# A minibinder interface on a phage tail tube protein

The target is a phage tail tube protein from Xanthomonadaceae, or possibly one domain of it. Its binding site consists mainly of β-strands and adjoining loops, which offer both backbone hydrogen bonds and nonpolar surface.

Target sequence: MANPLKRMGKATIKVGDVTVESMPGATLSPGGIARTTVNGANKVLGFTETPAPSHLEFSVAVKRGFQPSSLHTDNASIVFTTDTGQVYTISNAWSLNAPNMDSGAGTAAYVFEGPEATEVVG

Starting minibinder, 74 residues: SNEYYKFLKRMGLEESYRIVRKMVKALENGDDKRLKKLVKKYRKVKKKNPGASFLVVPDENGKGILEVAEVKDN

Predicted complex (target, then binder):
């Protein structure tokens, strides 16, 4: 068996009864109000605002028995925690596309978006 | 036997995992008071195991997927 300690900096995931290895580096952009600066010829005039969705990216290692389509959904409740204790939630997220399969790396990459993520304070 | 749960136990993360799964259920149920209580409990447990992050994305059957993105040394 591989040395279990070699998994520092990697993740193990469970989907149904199948355990897969996640690639490190999941990213969450919480979304919300995005601002764009408006410049005039000689001075800053102000800014505009637009809403931005939450945006989540992660990858998993694909192995026998894993069905990549099981994570291609249109209504997911997501919890993301950080190593420093921040907690974010997304109540009604959806995957943007079918997972992006990379046969060379043996991975499936997922992109989810949703309403602005909530940072749980307390 | 479940290799994922053995990994969580070996890394001292099983209590953190249980709390994060309950957070997902509280979120699904719209139970904001319970979610806040679970986050406070998670932060207390995290003082014991500060180097892990979690991501839970449920599949269509609600079983979910959990990622431990990084386990850092203290």
């Amino acid at each position: 068996m591989a040395n279990p300690l070699k998994r520092m900096g990697k993740a193990t995931i469970k989907v149904g009864d199948v355990t897969v290895e996640s690639m490190p580096g999941a990213t969450l952009s919480p979304g919300g109000i995005a601002r764009t600066t408006v410049n005039g010829a000689n001075k800053v005039l102000g800014f505009t605002e637009t809403p931005a969705p939450s945006h989540l990216e992660f990858s998993v290692a694909v192995k026998r028995g894993f069905q990549p389509s099981s994570l291609h959904t249109d209504n997911a409740s997501i919890v993301f925690t950080t190593d420093t204790g921040q907690v974010y939630t997304i109540s009604n997220a959806w995957s943007l596309n079918a997972p992006n399969m990379d046969s060379g790396a043996g991975t499936a990459a997922y992109v989810f978006e949703g309403p602005e993520a909530t940072e749980v304070v307390g | 036997s479940n290799e994922y749960y053995k990994f969580l136990k070996r890394m001292g993360l099983e209590e953190s995992y249980r709390i994060v799964r309950k957070m997902v259920k509280a979120l699904e149920n719209g139970d904001d008071k319970r979610l806040k209580k679970l986050v406070k409990k998670y932060r207390k447990v995290k003082k014991k195991n500060p180097g892990a992050s979690f991501l839970v994305v449920p599949d269509e059957n609600g079983k979910g997927i959990l990622e431990v993105a990084e386990v850092k040394d203290n």

Initially, the binder's first strand pairs with target Val79 and Thr81, while its second and third helices cover target Val79, Val87 and Val120. All structures and mutational effects here are computed predictions, not measurements. Each design derives from the best one so far, the incumbent, and is compared with it.

## The third helix and first strand

Design 1 combines R43K in the third helix with G51M in the following loop, which in silico should lower affinity for the target. Binder Arg43 hydrogen-bonds to the backbone of target Gly85 and Val120, whereas lysine only grazes them, and binder Lys46 also loses its hydrogen bonds. Guanidinium may bridge backbone carbonyls better than an amine, although the methionine could share the blame.

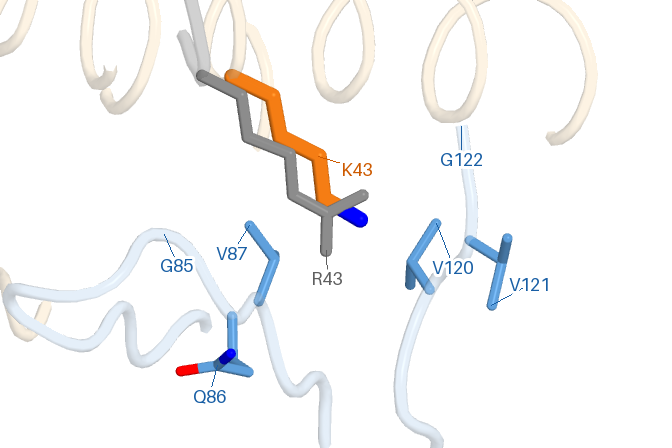
R43K with target Gly85, Val87 and Val120, showing the old side chain in gray, the new in orange and target residues in blue. Here and below, any dashes link polar atoms that lie close in one sampled model; a bond that most other predictions lack is treated as absent in the text.

In simulations of the complex, design 2, with M23W in the second helix and V57D in the first strand, is predicted to bind far less favorably than the incumbent. Binder Met23 originally contacts target Val79, and binder Val57 lies against target Phe58, Ile78 and Phe112. The variant cannot be placed reliably. Burying a carboxylate among hydrophobic residues is a plausible cause, as is tryptophan's bulk.

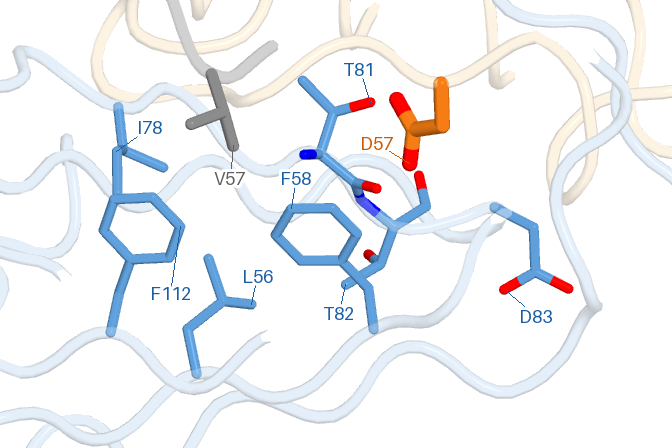
V57D, overlaid on the earlier pose, with target Phe58, Ile78 and Phe112.

Design 3, carrying E3Y in the first helix and P58L in the first strand, is expected to show stronger binding than the incumbent. Binder Tyr3 reaches target Thr19, where glutamate had no stable partner. Binder Leu58 supplies the amide hydrogen that proline lacks and pairs with the backbone of target Ser77, while binder Glu60 pairs with target Asn75. The longer pairing probably helps, though neither mutation is tested alone. Both are carried forward.

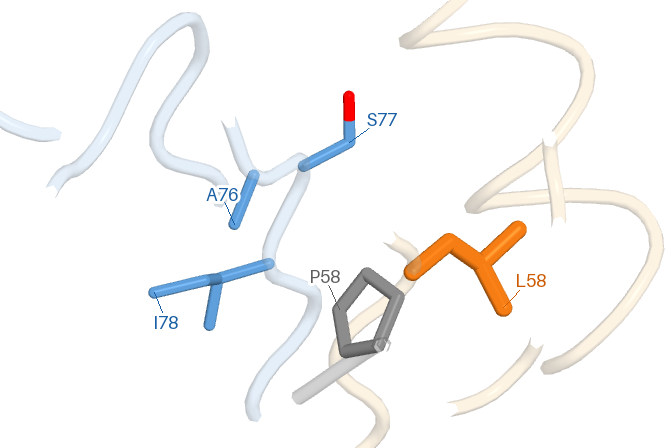
P58L with target Ala76, Ser77 and Ile78.

Once design 4 introduces S16P in the second helix, V56Y in the first strand and K63D in the loop between the strands, the binder is predicted to grip far more loosely than the incumbent. It docks differently, with binder residue 56 leaving target Val79 to pair with target Phe47. Binder positions 16 and 63 lack persistent contacts before and after, although proline could disrupt the helix.

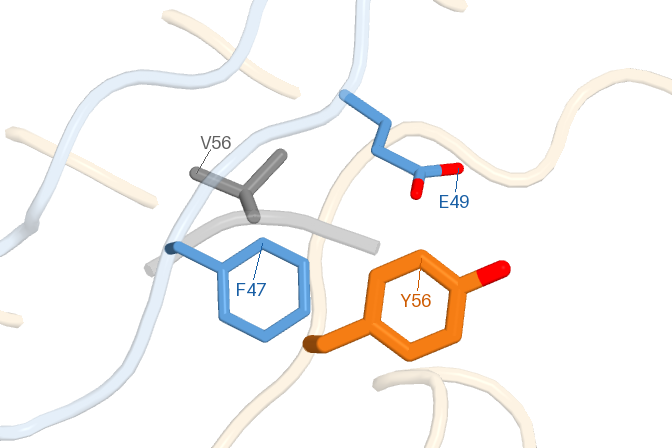
V56Y with target Phe47 and Glu49, the old binder superposed on the new pose.

For design 5, V56Y alone, the predicted binding outlook is strongly negative. Binder Val56 pairs with the backbone of target Val79, but the tyrosine variant has no dependable docking arrangement. This mutation therefore suffices for a large loss in this background, perhaps because its surroundings cannot accommodate the ring.

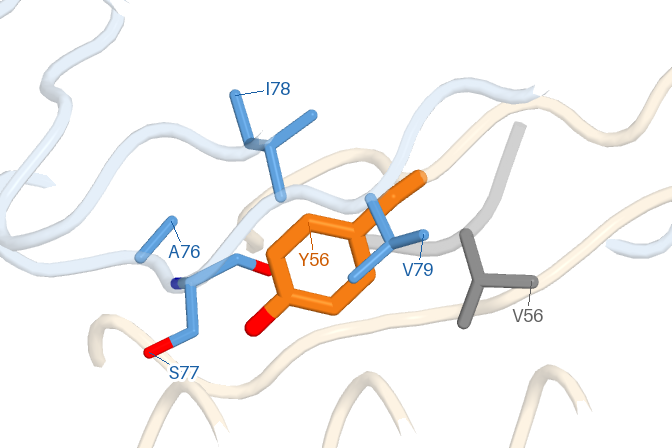
V56Y, overlaid on the earlier pose, with target Ala76 through Val79.

When Y42Q is introduced into the third helix in design 6, the modelled complex is weaker. Binder Tyr42 both rests against and hydrogen-bonds to target Thr81, whereas glutamine makes no lasting contact. A polar group alone seems insufficient here, since the ring also provides reach and a surface for the threonine to meet.

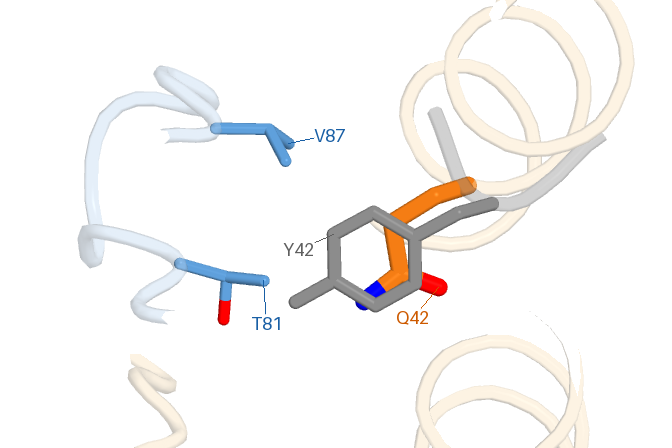
Y42Q with target Thr81 and Val87.

## The two strands and neighboring loops

Design 7 combines V56Y in the first strand, G64I in the connecting loop and E70Y in the second strand, which in silico should raise affinity. Binder Tyr56 now keeps the backbone pairing with target Val79, and binder Ile64 has no consistent partner. Binder Tyr70 retains glutamate's contact with target Ala11 and extends to target Gly25 and Ala26, small residues that a ring can lie across. All three mutations enter the incumbent. Because V56Y alone is damaging, one or both companions evidently change how it is tolerated.

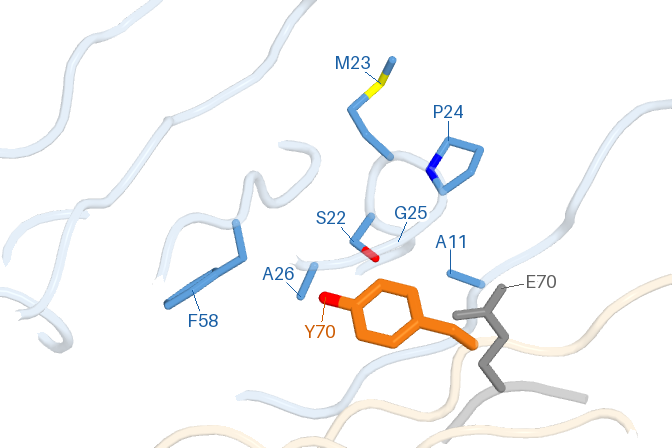
E70Y with target Ala11, Gly25 and Ala26.

In simulations, design 8, with only the loop mutation K63D, is predicted to bind more favorably than the incumbent and replaces it. Lysine had no regular partner, but aspartate forms a salt bridge with target Lys10 and a hydrogen bond with target Thr12. The binder also shifts, pairing its Ala69 with target Thr19 and moving its Phe7 onto target Val18. The gain could reflect charge complementarity, the new seating or both. Any benefit of K63D was hidden in design 4.

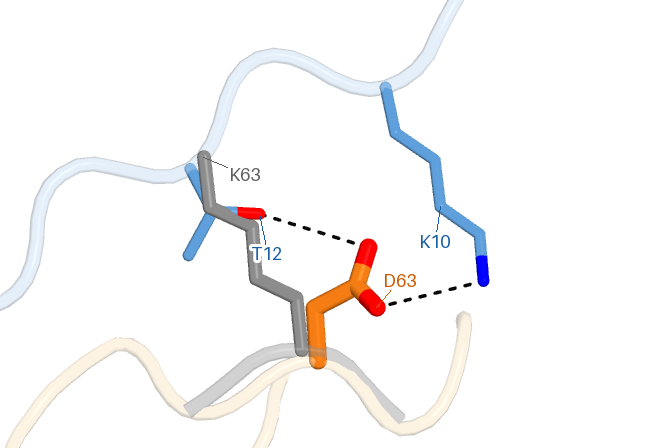
K63D with target Lys10 and Thr12, the old binder superposed on the new pose.

Design 9, with R43Q in the third helix and the loop mutations P50A and D63E, is expected to bind on par with the incumbent, which stays. Binder Gln43 adds a hydrogen bond to the backbone of target Gly85, and binder position 50 remains peripheral. Binder Glu63 keeps aspartate's charge but loses its contacts. Either the salt bridge is dispensable or the other mutations offset its loss.

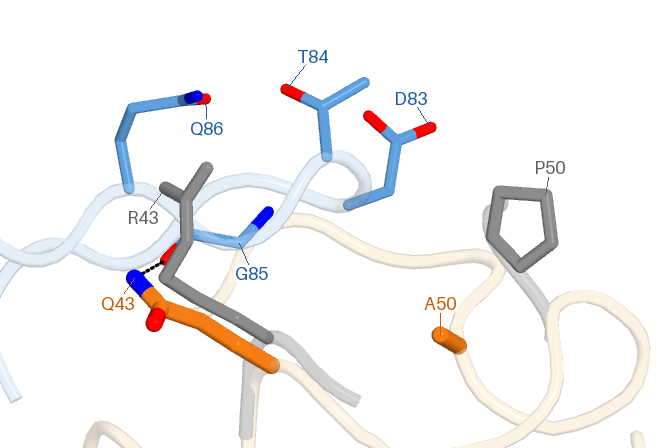
R43Q and P50A with target Asp83 through Gln86.

With G51H in the loop before the first strand and A69F in the second strand, design 10 is predicted to hold the target more loosely than the incumbent does. Binder Ala69 makes backbone hydrogen bonds with target Asp17 and Thr19, which phenylalanine merely brushes, so the ring may hinder close approach. Binder His51 hardly engages the target, but this is another loss involving replacement of Gly51, whose flexibility may matter.

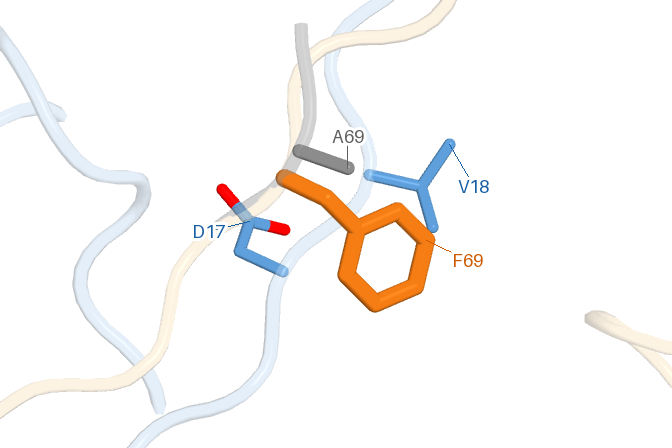
A69F with target Asp17 and Val18.

## The first strand and its surroundings

For design 11, Y56F in the first strand, the computed binding outlook is negative. Pairing with target Val79 survives removal of the hydroxyl, but binder Ala69 and Tyr70 lose contacts with target Thr19, and binder Tyr70 loses its hydrogen bond to target Ser59. The hydroxyl has no evident target partner, so its contribution may be indirect.

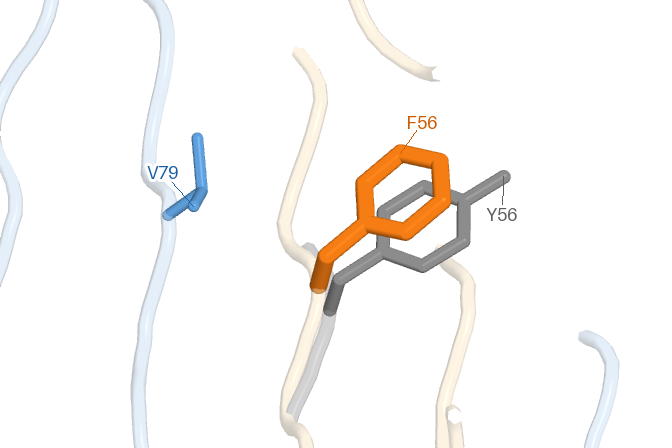
Y56F with target Val79.

When A52G is introduced at the start of the first strand in design 12, predicted binding is essentially unchanged, and the incumbent remains. Both residues only skim target Thr82 and Asp83, consistent with a dispensable methyl group. Elsewhere, backbone bonds to target Thr19 disappear, while binder Arg43 gains a possibly compensating salt bridge with target Glu119.

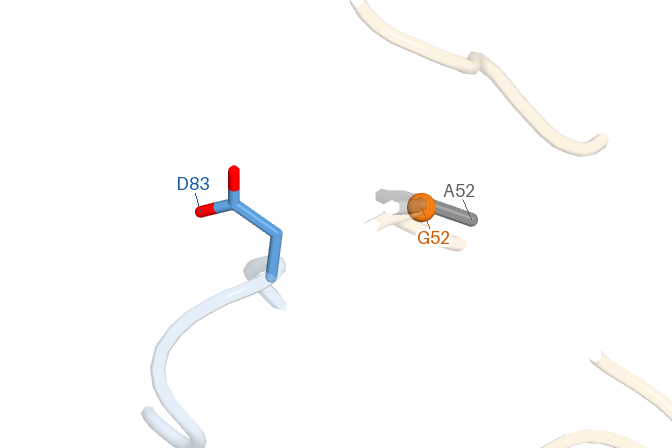
A52G with target Asp83.

Design 13 pairs K36E in the third helix with L58K in the first strand, which in silico should sharply lower affinity. Binder position 36 stays at the margin of the interface. Binder Lys58 retains the backbone bond with target Ser77 but loses leucine's packing there, and the binder shifts. A nonpolar side chain may help seat this strand, although the charge reversal in the helix could also contribute.

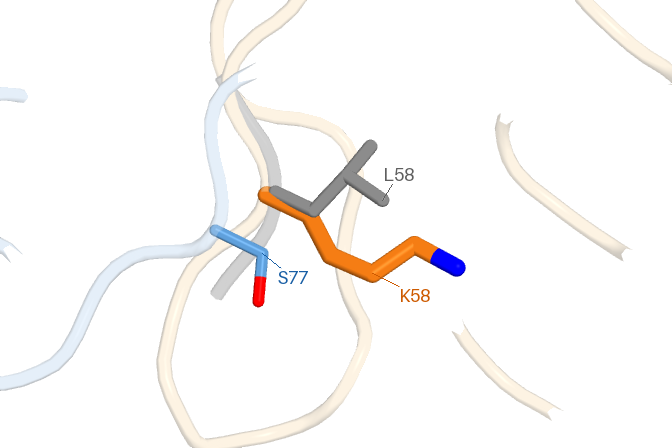
L58K with target Ser77.

In simulations, design 14, with L55Y in the first strand and I64V in the connecting loop, is predicted to bind much less favorably than the incumbent. Binder Tyr55 keeps leucine's contacts with target Phe58 and Phe80 and adds target Ala26, while binder Val64 loses isoleucine's contact with target Lys14. The binder shifts, possibly because a larger, more polar side chain fits the hydrophobic patch poorly. The two effects cannot be separated.

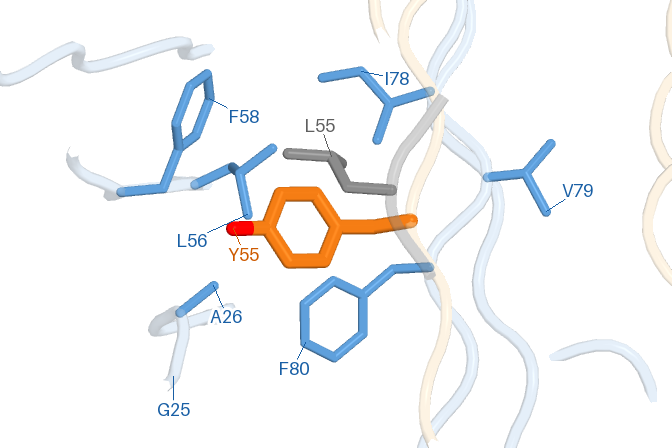
L55Y with target Ala26, Phe58 and Phe80.

Design 15, Y56L in the first strand, is expected to show far weaker binding than the incumbent. The backbone bond to target Val79 persists, yet the binder moves: its Val20 leaves target Thr81, and its Tyr42 loses a hydrogen bond to target Thr82. In this background tyrosine outperforms phenylalanine, and leucine fares worst. Ring and hydroxyl may both support the binder's seating, although the local contacts do not explain this order.

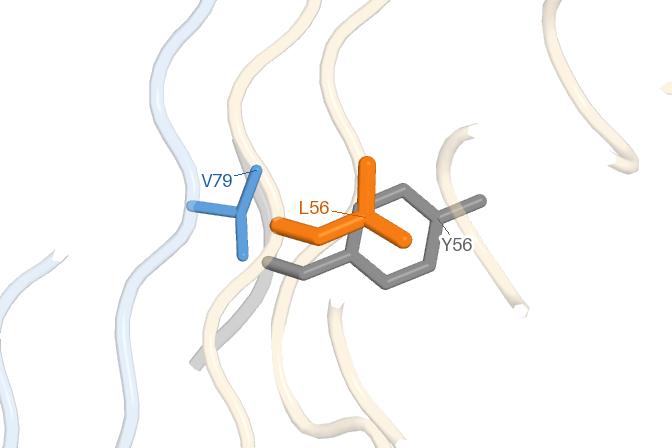
Y56L with target Val79.

Once V39L and K40R in the third helix and I64L in the connecting loop are made, design 16 is predicted to grip more loosely than the incumbent. Binder Leu39 adds target Val121 and Gly122 to valine's contacts. However, binder Arg40 loses lysine's contact with target Gly122, and binder Leu64 scarcely reaches target Lys14. These conservative mutations appear collectively to cost more than the added packing returns.

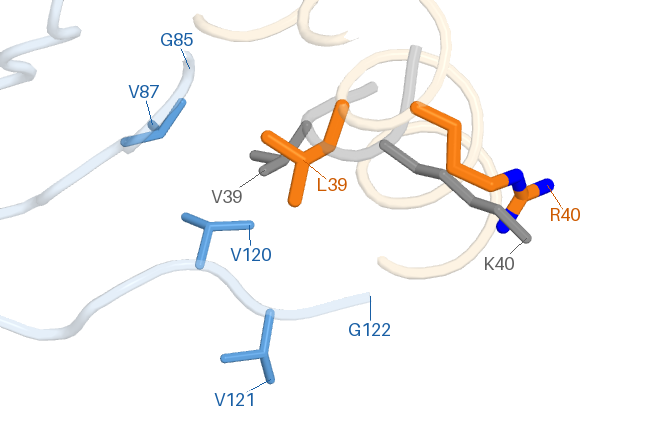
V39L and K40R with target Val87, Val120 and Gly122.

## The interface as a whole

The best design overall is design 8, which carries E3Y, V56Y, P58L, K63D, G64I and E70Y. It is predicted to bind far better than the starting minibinder, and its interface is modelled with confidence.

Final sequence: SNYYYKFLKRMGLEESYRIVRKMVKALENGDDKRLKKLVKKYRKVKKKNPGASFLYVLDENGDIILEVAYVKDN

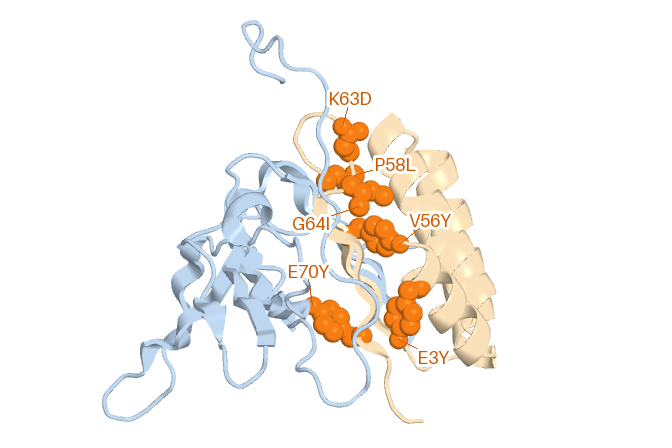
The final complex, with the target in pale blue, the binder in pale orange and side chains that differ from the start as orange spheres.

The predictions favor a binder that pairs with the target's backbone along two stretches. Binder residues 54, 56, 58 and 60 meet target Thr81, Val79, Ser77 and Asn75, while binder residues 67, 69 and 71 follow target Val15 through Glu21. Binder Leu55 and Leu66 supply aliphatic contacts around target Phe58, binder Val39 covers target Val87 and Val120, and binder Tyr42 offers both ring and hydroxyl to target Thr81.

Elsewhere on the binder, the predictions favor an acidic residue over lysine at 63, and tyrosine at 56 when Ile64 and Tyr70 accompany it. Combined mutations more tentatively support a nonpolar residue with a free backbone amide at 58, a small residue at 69 and glycine at 51. They argue against charge at 57 or 58 and added bulk at 23 or 55. Glutamine at 42, leucine at 56, and Tyr56 without its companions are each disfavored as single mutations.